Student: The target is the cell wall-associated polypeptide CWBP200 from Enterobacterales, or possibly one domain of it: MHADRVANPLRFQGQYFDAETGLHYNRYRYYDPQTGSYISQDPIGLAGGVNPYAYVNNPVVWIDPIGLAGCASVDADGVLSIKNKFELGSPEDLALRKHVADWNTQIEINGGSMTRQAVTPEMRALATDAANNAKKANPGSYPKGVSPGHTPDVGWGGAIEGPIIPLNSRVNSYIGGATQAVPVGTTYSKVVLV

The starting minibinder is: MLSEEERERLVEVFQYGYNMDAEEAVILAGILAEVEDIPAEDEEEGKRKAKEKLEEFKEKFSDYGPIVFFIENWIEKLSR

The two are predicted to dock like this:
Amino acid sequence: MHADRVANPLRFQGQYFDAETGLHYNRYRYYDPQTGSYISQDPIGLAGGVNPYAYVNNPVVWIDPIGLAGCASVDADGVLSIKNKFELGSPEDLALRKHVADWNTQIEINGGSMTRQAVTPEMRALATDAANNAKKANPGSYPKGVSPGHTPDVGWGGAIEGPIIPLNSRVNSYIGGATQAVPVGTTYSKVVLV
Amino acid sequence: MLSEEERERLVEVFQYGYNMDAEEAVILAGILAEVEDIPAEDEEEGKRKAKEKLEEFKEKFSDYGPIVFFIENWIEKLSR
């Protein structure tokens, strides 16, 4: 169905409905369903022929179903601001505040700044392996609802080896989603909650 | 309807962009696919049916914090 974007009962309900919730499929993510793959397109406006893993590593252009991409930004002074969506005093709020404090400590240790970096499939595999090893080494630290949290994530300049600190899983997922819109190459020197 | 390739992409997005483990990412991608396929005659019916289905999934997967968090926010947006 080459005209998948015109009125079709299933398409209308899926396509129009999802646009209001932030779930939508723009041309870059699954362009021609008959011939193309999302990887072969330039979703950021870069010239074709760029590394296809770079497109996979910027998923916010593709999917933002709950609008998290607008929850973080880096200003001209290098301050990464993350909106705190959790209720004051909740377990998630406390975990997020601690994680940000630990993140800022790592920025200081790293000489006062860090850089958002591309994460290749090899880096992801190694980081996943490190996270799994952290769980195996300390299984009592990872009950249900707690994930191994690179501090910061490798995509934010964190080392594959860590630090990896137990982190509330909702918070871990939130940070991943909230910070996706910040471009690779952005340098930052401080993280704050707003 | 999401293709197999699109579902694999969603799993990658949730796993690596949203820091979910593989099981959580597969589950959430499946939830999105099912909600997207709900038939409706108009937007109001679609929102109502989607919220009903999401409440079912929220209960079914209540032990998965990241999934519950996403569903809660999705229901909130549908309620506007």
């Amino acid at each position: 169905m080459h005209a998948d974007r015109v009125a079709n009962p299933l398409r209308f309900q899926g396509q129009y409905f999802d646009a209001e919730t932030g779930l939508h499929y723009n041309r870059y993510r699954y362009y021609d369903p008959q011939t193309g793959s999302y990887i072969s397109q330039d979703p950021i406006g870069l010239a074709g022929g760029v590394n296809p893993y770079a497109y996979v590593n910027n998923p916010v252009v593709w999917i933002d179903p709950i609008g998290l991409a607008g929850c973080a930004s880096v200003d001209a002074d290098g301050v990464l601001s993350i909106k705190n969506k959790f209720e004051l005093g909740s377990p998630e709020d406390l975990a997020l505040r601690k994680h940000v404090a630990d993140w800022n400590t790592q920025i200081e240790i790293n000489g006062g700044s860090m850089t958002r970096q591309a994460v290749t499939p090899e880096m992801r595999a190694l980081a996943t392996d490190a996270a799994n090893n952290a769980k195996k080494a300390n299984p009592g630290s990872y009950p249900k609802g707690v994930s191994p949290g690179h501090t910061p994530d490798v995509g934010w300049g964190g080392a594959i080896e860590g630090p990896i600190i137990p982190l509330n899983s909702r918070v871990n997922s939130y940070i991943g989603g909230a910070t996706q819109a910040v471009p690779v190459g952005t340098t930052y020197s401080k993280v704050v909650l707003v | 309807m999401l293709s197999e390739e699109e579902r694999e992409r969603l799993v990658e997005v949730f796993q690596y962009g949203y820091n979910m483990d593989a099981e959580e990412a597969v589950i959430l991608a499946g939830i999105l696919a099912e909600v997207e396929d709900i038939p409706a005659e108009d937007e109001e019916e679609g929102k109502r049916k989607a919220k009903e289905k999401l409440e079912e999934f929220k209960e079914k997967f209540s032990d998965y914090g990241p999934i519950v968090f996403f569903i809660e926010n999705w229901i909130e947006k549908l309620s506007r």

Tutor: All structures and outcomes here are model predictions, so experiments might show something different.

Student: The first trial is E72L. The binder's Glu72, in helix 4, forms a salt bridge with the target's Arg170. What happens with leucine?

Tutor: The mutation is predicted to be strongly deleterious, and the starting design remains the parent. The variant has no reliable placement on the target. Leucine cannot pair with arginine's positive charge, so the lost salt bridge is the likely cause.

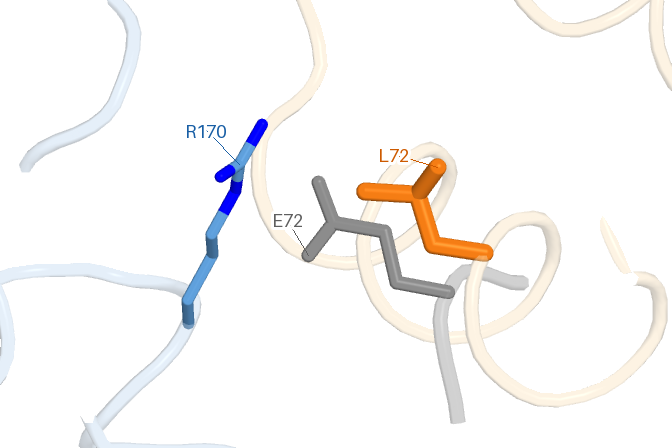
E72L beside the target's Arg170, with the old side chain in gray, the new one in orange and target residues in blue. In every panel, a dashed line is a polar contact in that particular model; the text goes by what most predictions agree on, which may be fewer bonds.

Student: What about Y18E? Tyr18, in binder helix 1, rests against the target's Gly177 and Gln180, and its backbone hydrogen-bonds to Ser173.

Tutor: This variant is predicted to bind much more weakly and is dropped. Its position on the target is also uncertain. Glycine leaves a helix surface open for a flat ring to cover, and a smaller, charged glutamate is probably a poor substitute.

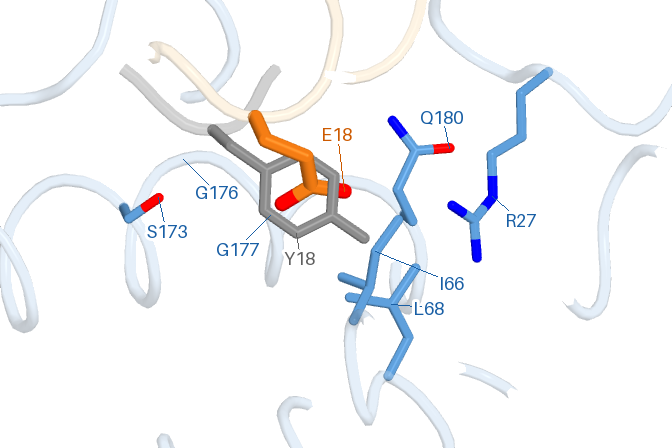
Y18E with target residues including Ser173, Gly177 and Gln180.

Student: Next is L10R. Leu10, also in helix 1, has no consistent contact with the target.

Tutor: That is predicted to be neutral, so the parent stays. The binder shifts and Arg10 lies against the target's Phe12, but that contact brings no apparent gain.

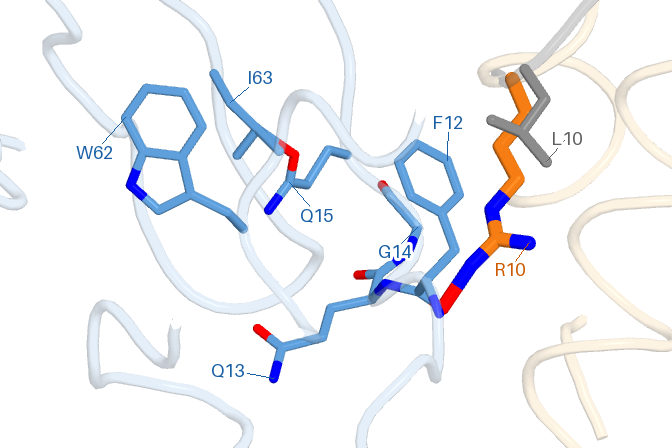
L10R near the target's Phe12, Gln13, Trp62 and Ile63.

Student: And L10V, shortening that same leucine?

Tutor: Again the prediction is neutral, and leucine stays. In a shifted pose, Val10 grazes the target's Tyr53, and the binder's Val13 meets the target's Ile44. With both a long charged residue and a small branched one tolerated, position 10 seems to matter little in this parent.

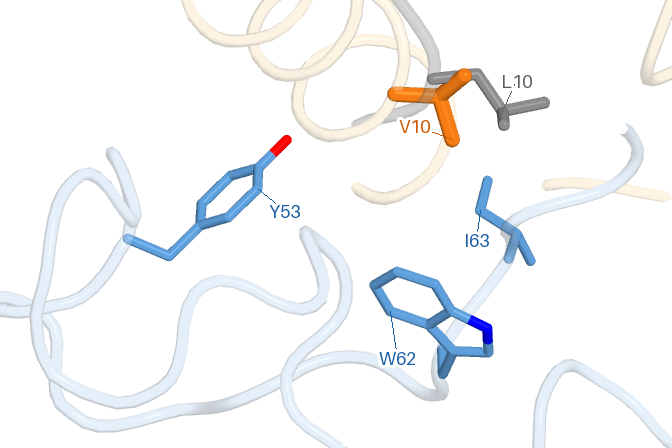
L10V near the target's Tyr53, Trp62 and Ile63.

Student: In helix 4, the binder's Phe70 sits against the target's Ile66, Leu68 and Ser173. What does F70Y do?

Tutor: It is predicted to be neutral and is not kept. The pose adjusts, and tyrosine retains all three contacts while adding hydrogen bonds to the side chain and backbone of Ser173. Those bonds may only repay the cost of taking polar groups out of water.

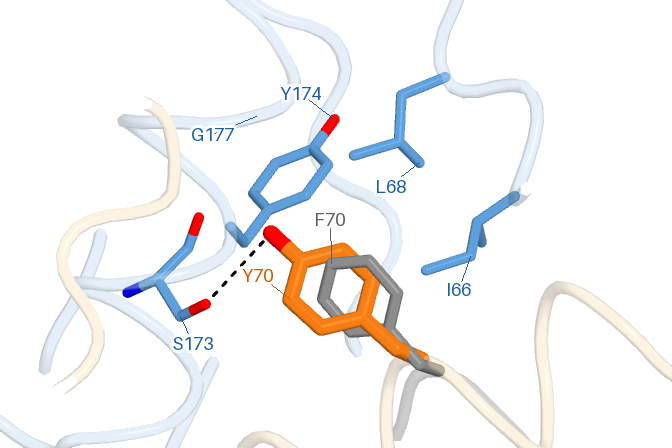
F70Y among the target's Ile66, Leu68, Ser173 and Tyr174.

Student: What if that phenylalanine becomes leucine, F70L?

Tutor: The variant is predicted to bind more tightly and becomes the parent. Leu70 touches only the target's Ile66, but the binder shifts, bringing its Leu10 against the target's Pro65 and its Asn73 against the target's Leu68. A smaller hydrophobic side chain may let the surrounding surfaces settle together better than either ring does.

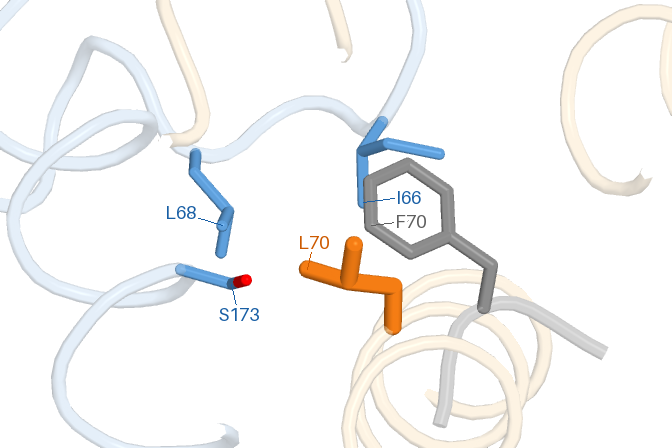
F70L beside the target's Ile66, Leu68 and Ser173.

Student: Now D37L, in binder helix 2. Asp37 has no lasting contact with the target.

Tutor: The predicted effect is neutral, and the parent is unchanged. The binder takes a different pose, yet Leu37 finds no steady partner either. A hydrophobic side chain presumably needs a surface to cover before it can help.

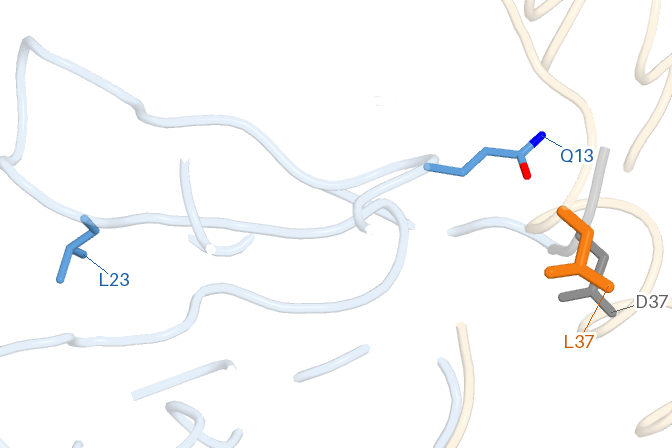
D37L with the target's Gln13 and Leu23.

Student: How about E41W? Glu41 is in a binder loop and likewise makes no regular target contact.

Tutor: This too is predicted to be neutral and is set aside. Trp41 does not engage the target. As the pose shifts, the target's Pro65 loses the binder's Leu10 and Phe14, but gains packing from Leu32 and a hydrogen bond from Trp74 to its backbone. These exchanges may roughly cancel.

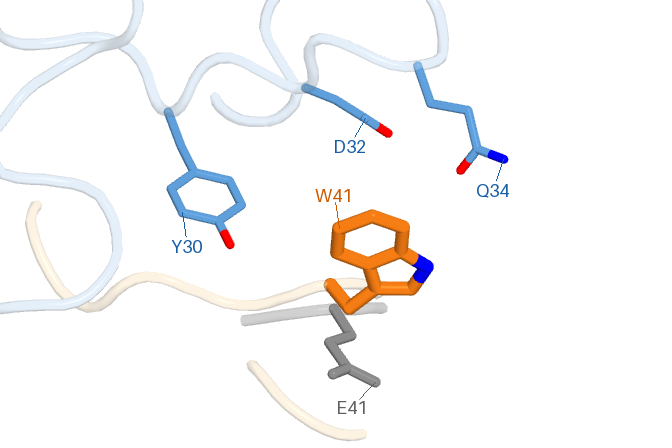
E41W near the target's Tyr30, Asp32 and Gln34, with the old binder superimposed on the new pose.

Student: E12R reverses a charge in helix 1, where Glu12 has no stable target partner. What follows?

Tutor: Predicted binding is about the same, so Glu12 stays. Arg12 only brushes the target's Val50, and a shift takes the binder's Leu10 off the target's Pro65. Neither charge finds a partner across the interface, which may explain the indifference.

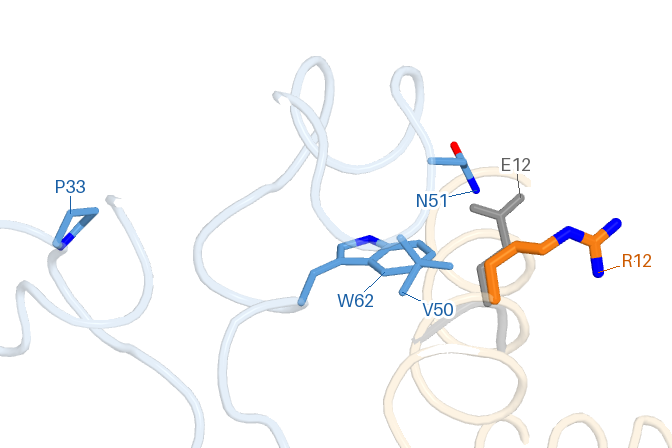
E12R near the target's Pro33, Val50, Asn51 and Trp62.

Student: Then Y18R. In this parent, Tyr18 lies against the target's Ile66 and Gly177, still with its backbone bond to Ser173.

Tutor: Arginine is predicted to be highly deleterious and is rejected. No dependable pose emerges. Since glutamate also fares badly, this largely nonpolar patch seems to suit neither charge.

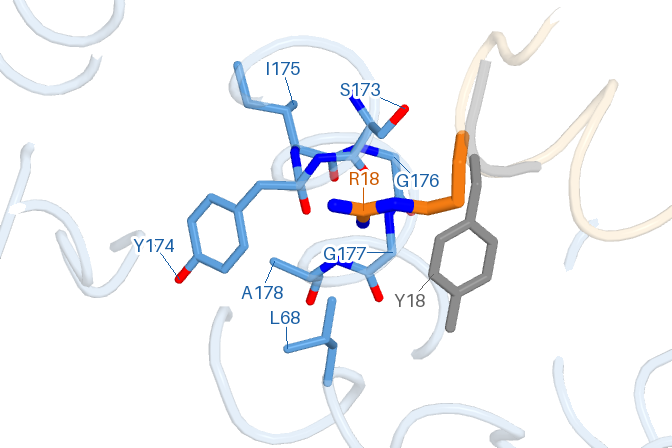
Y18R near the target's Ser173, Gly176 and Gly177, with the variant superimposed on the earlier design's pose.

Student: And Y18H, putting a different ring against Ile66 and Gly177?

Tutor: It is predicted to bind far more weakly, so tyrosine remains. Yet His18 keeps both contacts and the backbone bond to Ser173. With a shift in pose, the binder's Gly17 gains a backbone hydrogen bond to the target's Gly177, while Leu10 leaves the target's Pro65. These contacts don't explain so large a loss. Taken together, the three replacements suggest a need for tyrosine's larger, more hydrophobic ring.

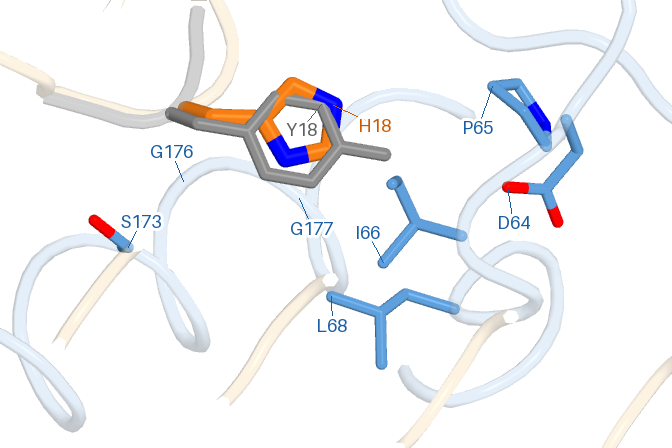
Y18H with target residues including Ile66, Ser173 and Gly177.

Student: The binder's Val68, in helix 4, only just reaches the target's Arg170. What does V68E give?

Tutor: The mutation is predicted to be beneficial and joins F70L in the parent. Glu68 forms a salt bridge with Arg170, and the pose shifts. The binder's Tyr18 gains a hydrogen bond to the target's Gln180, and Leu32 and Glu36 meet the target's Pro65 and Arg29, respectively. Meanwhile, the binder's Leu10 and Phe14 leave Pro65, and Phe14 also leaves the target's Ile66. The new charge pair is the likeliest source of the gain, which fits the cost of removing Glu72 from the same arginine.

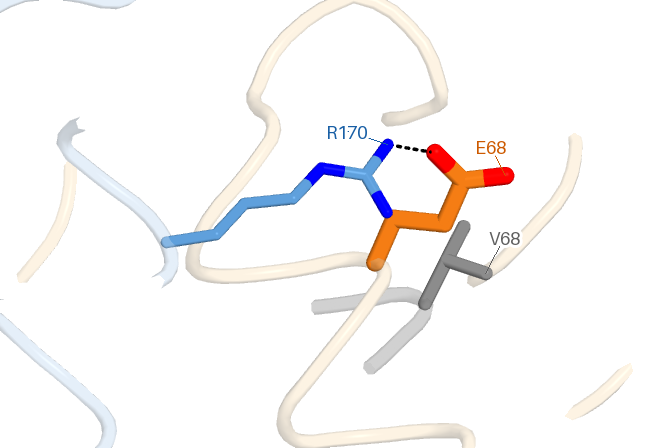
V68E beside the target's Arg170.

Student: What about W74K? Trp74, in binder helix 4, covers the target's Pro65 and Ile66. It hydrogen-bonds to the backbone of Pro65 and shares a backbone-to-backbone bond with Ile66.

Tutor: Tighter binding is predicted, and the mutation is carried forward. The binder adopts a different pose, in which Lys74 keeps both packing contacts and the bond to Pro65 but loses the bond to Ile66. Lysine's carbon chain can lie on nonpolar residues, and shedding the bulky ring may allow a better fit. The contacts alone don't settle the reason.

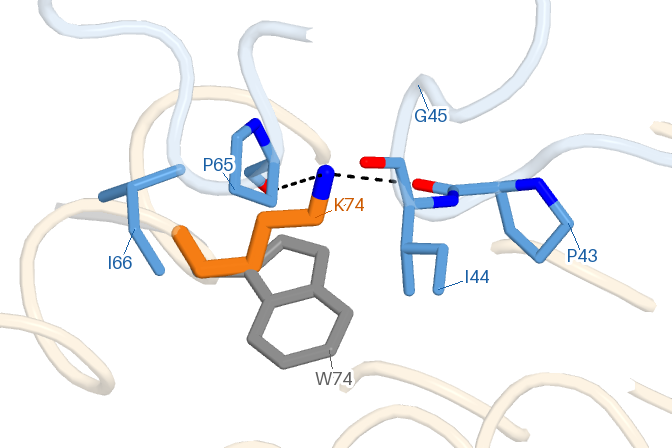
W74K near the target's Ile44, Pro65 and Ile66, with the old binder superimposed on the new pose.

Student: Next, A40S. Ala40 sits in a binder loop without any steady contact with the target.

Tutor: It is predicted to be strongly deleterious, so alanine stays. Ser40 has no steady contact either, but the pose shifts. The binder's Asn19, Asp63 and Pro66 lose contacts with the target's Asn172, Lys144 and Ser169, respectively, while its Tyr16, Pro66 and Phe69 gain contacts with the target's Arg124, Ile66 and Leu68. Nothing at position 40 explains the drop, though serine might disturb the binder's own loop.

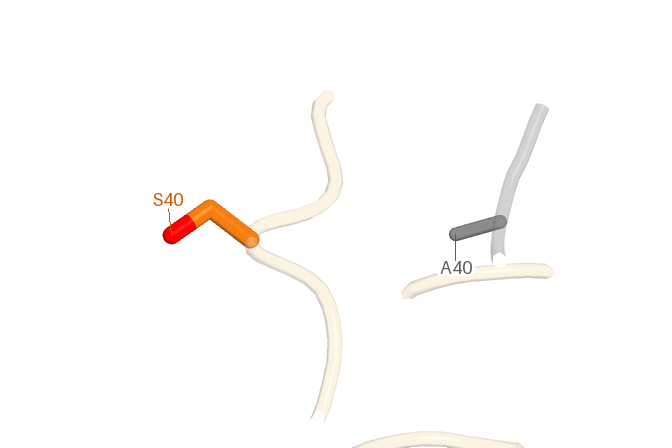
A40S, with the old binder superimposed on the new pose and no target residue close enough to draw.

Student: And K74L? Lys74 lies on the target's Pro65 and Ile66 and hydrogen-bonds to the Pro65 backbone.

Tutor: The change is predicted to be neutral, and lysine is retained. In a shifted pose, Leu74 lacks the hydrogen bond and rests on the target's Ile44 and Ile66. The binder's Tyr18 gains bonds to the target's Ser173 and Gln180, its Val35 meets Ile44, and its Val13 leaves Pro65. Since leucine does about as well, being slimmer than tryptophan may matter more here than being charged.

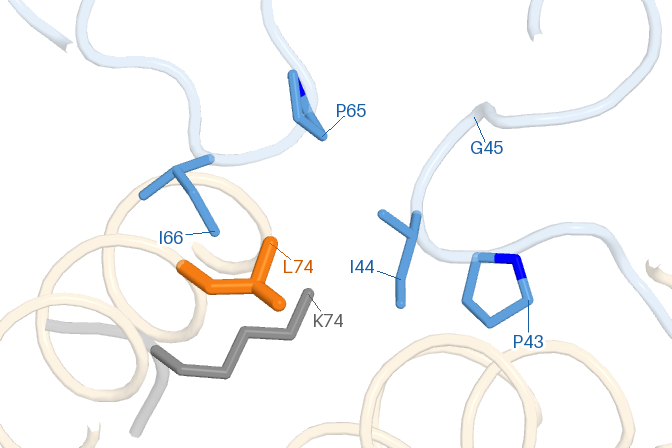
K74L near the target's Ile44, Pro65 and Ile66.

Student: Which design comes out best overall?

Tutor: The one carrying F70L, V68E and W74K, all in helix 4. It is predicted to bind much more tightly than the starting design, with a confidently modelled interface. Its sequence is: MLSEEERERLVEVFQYGYNMDAEEAVILAGILAEVEDIPAEDEEEGKRKAKEKLEEFKEKFSDYGPIEFLIENKIEKLSR

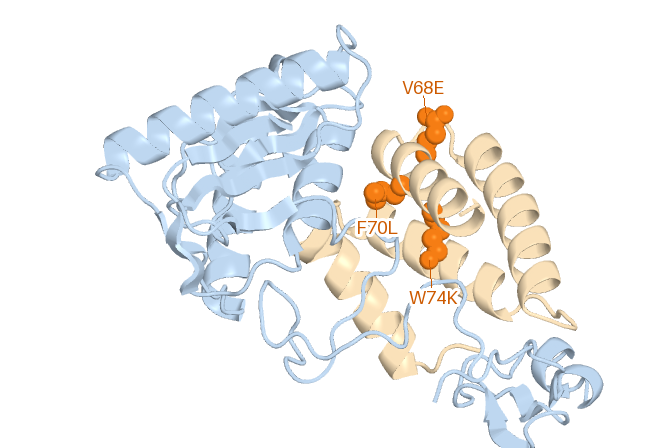
The final complex, with the target in pale blue, the binder in pale orange and side chains that differ from the start as orange spheres.

Student: So what does this target want from a binder?

Tutor: The predictions favor helices 1 and 4 gathered around the target's Pro65 and Ile66 loop and its helix from Ser169 to Gln180. On the binder, they favor tyrosine at 18, covering the target's Ile66 and Gly177, and leucine over an aromatic ring at 70. At 74, a side chain slimmer than tryptophan is preferred, with lysine and leucine about equal.

They also favor acidic residues near the target's Arg170. Glu68 supplies that salt bridge in the final design. Glu72 supplies it at the start, where replacing it with leucine is costly.

Other contacts support the final model but are untested by mutation. The binder's Phe69 lies against the target's Phe86, Arg170 and Tyr174, and its Val13 and Phe14 cover Pro65. Its Asn19 hydrogen-bonds to the target's Asn172, while Asn73 and Glu76 engage the target's Lys85.

The predictions argue against a charged residue or histidine at binder position 18, and against serine at 40, even though that position lies off the interface. The substitutions tried at 10, 12, 37 and 41 offer no predicted gain, and neither do extra hydrogen bonds from position 70.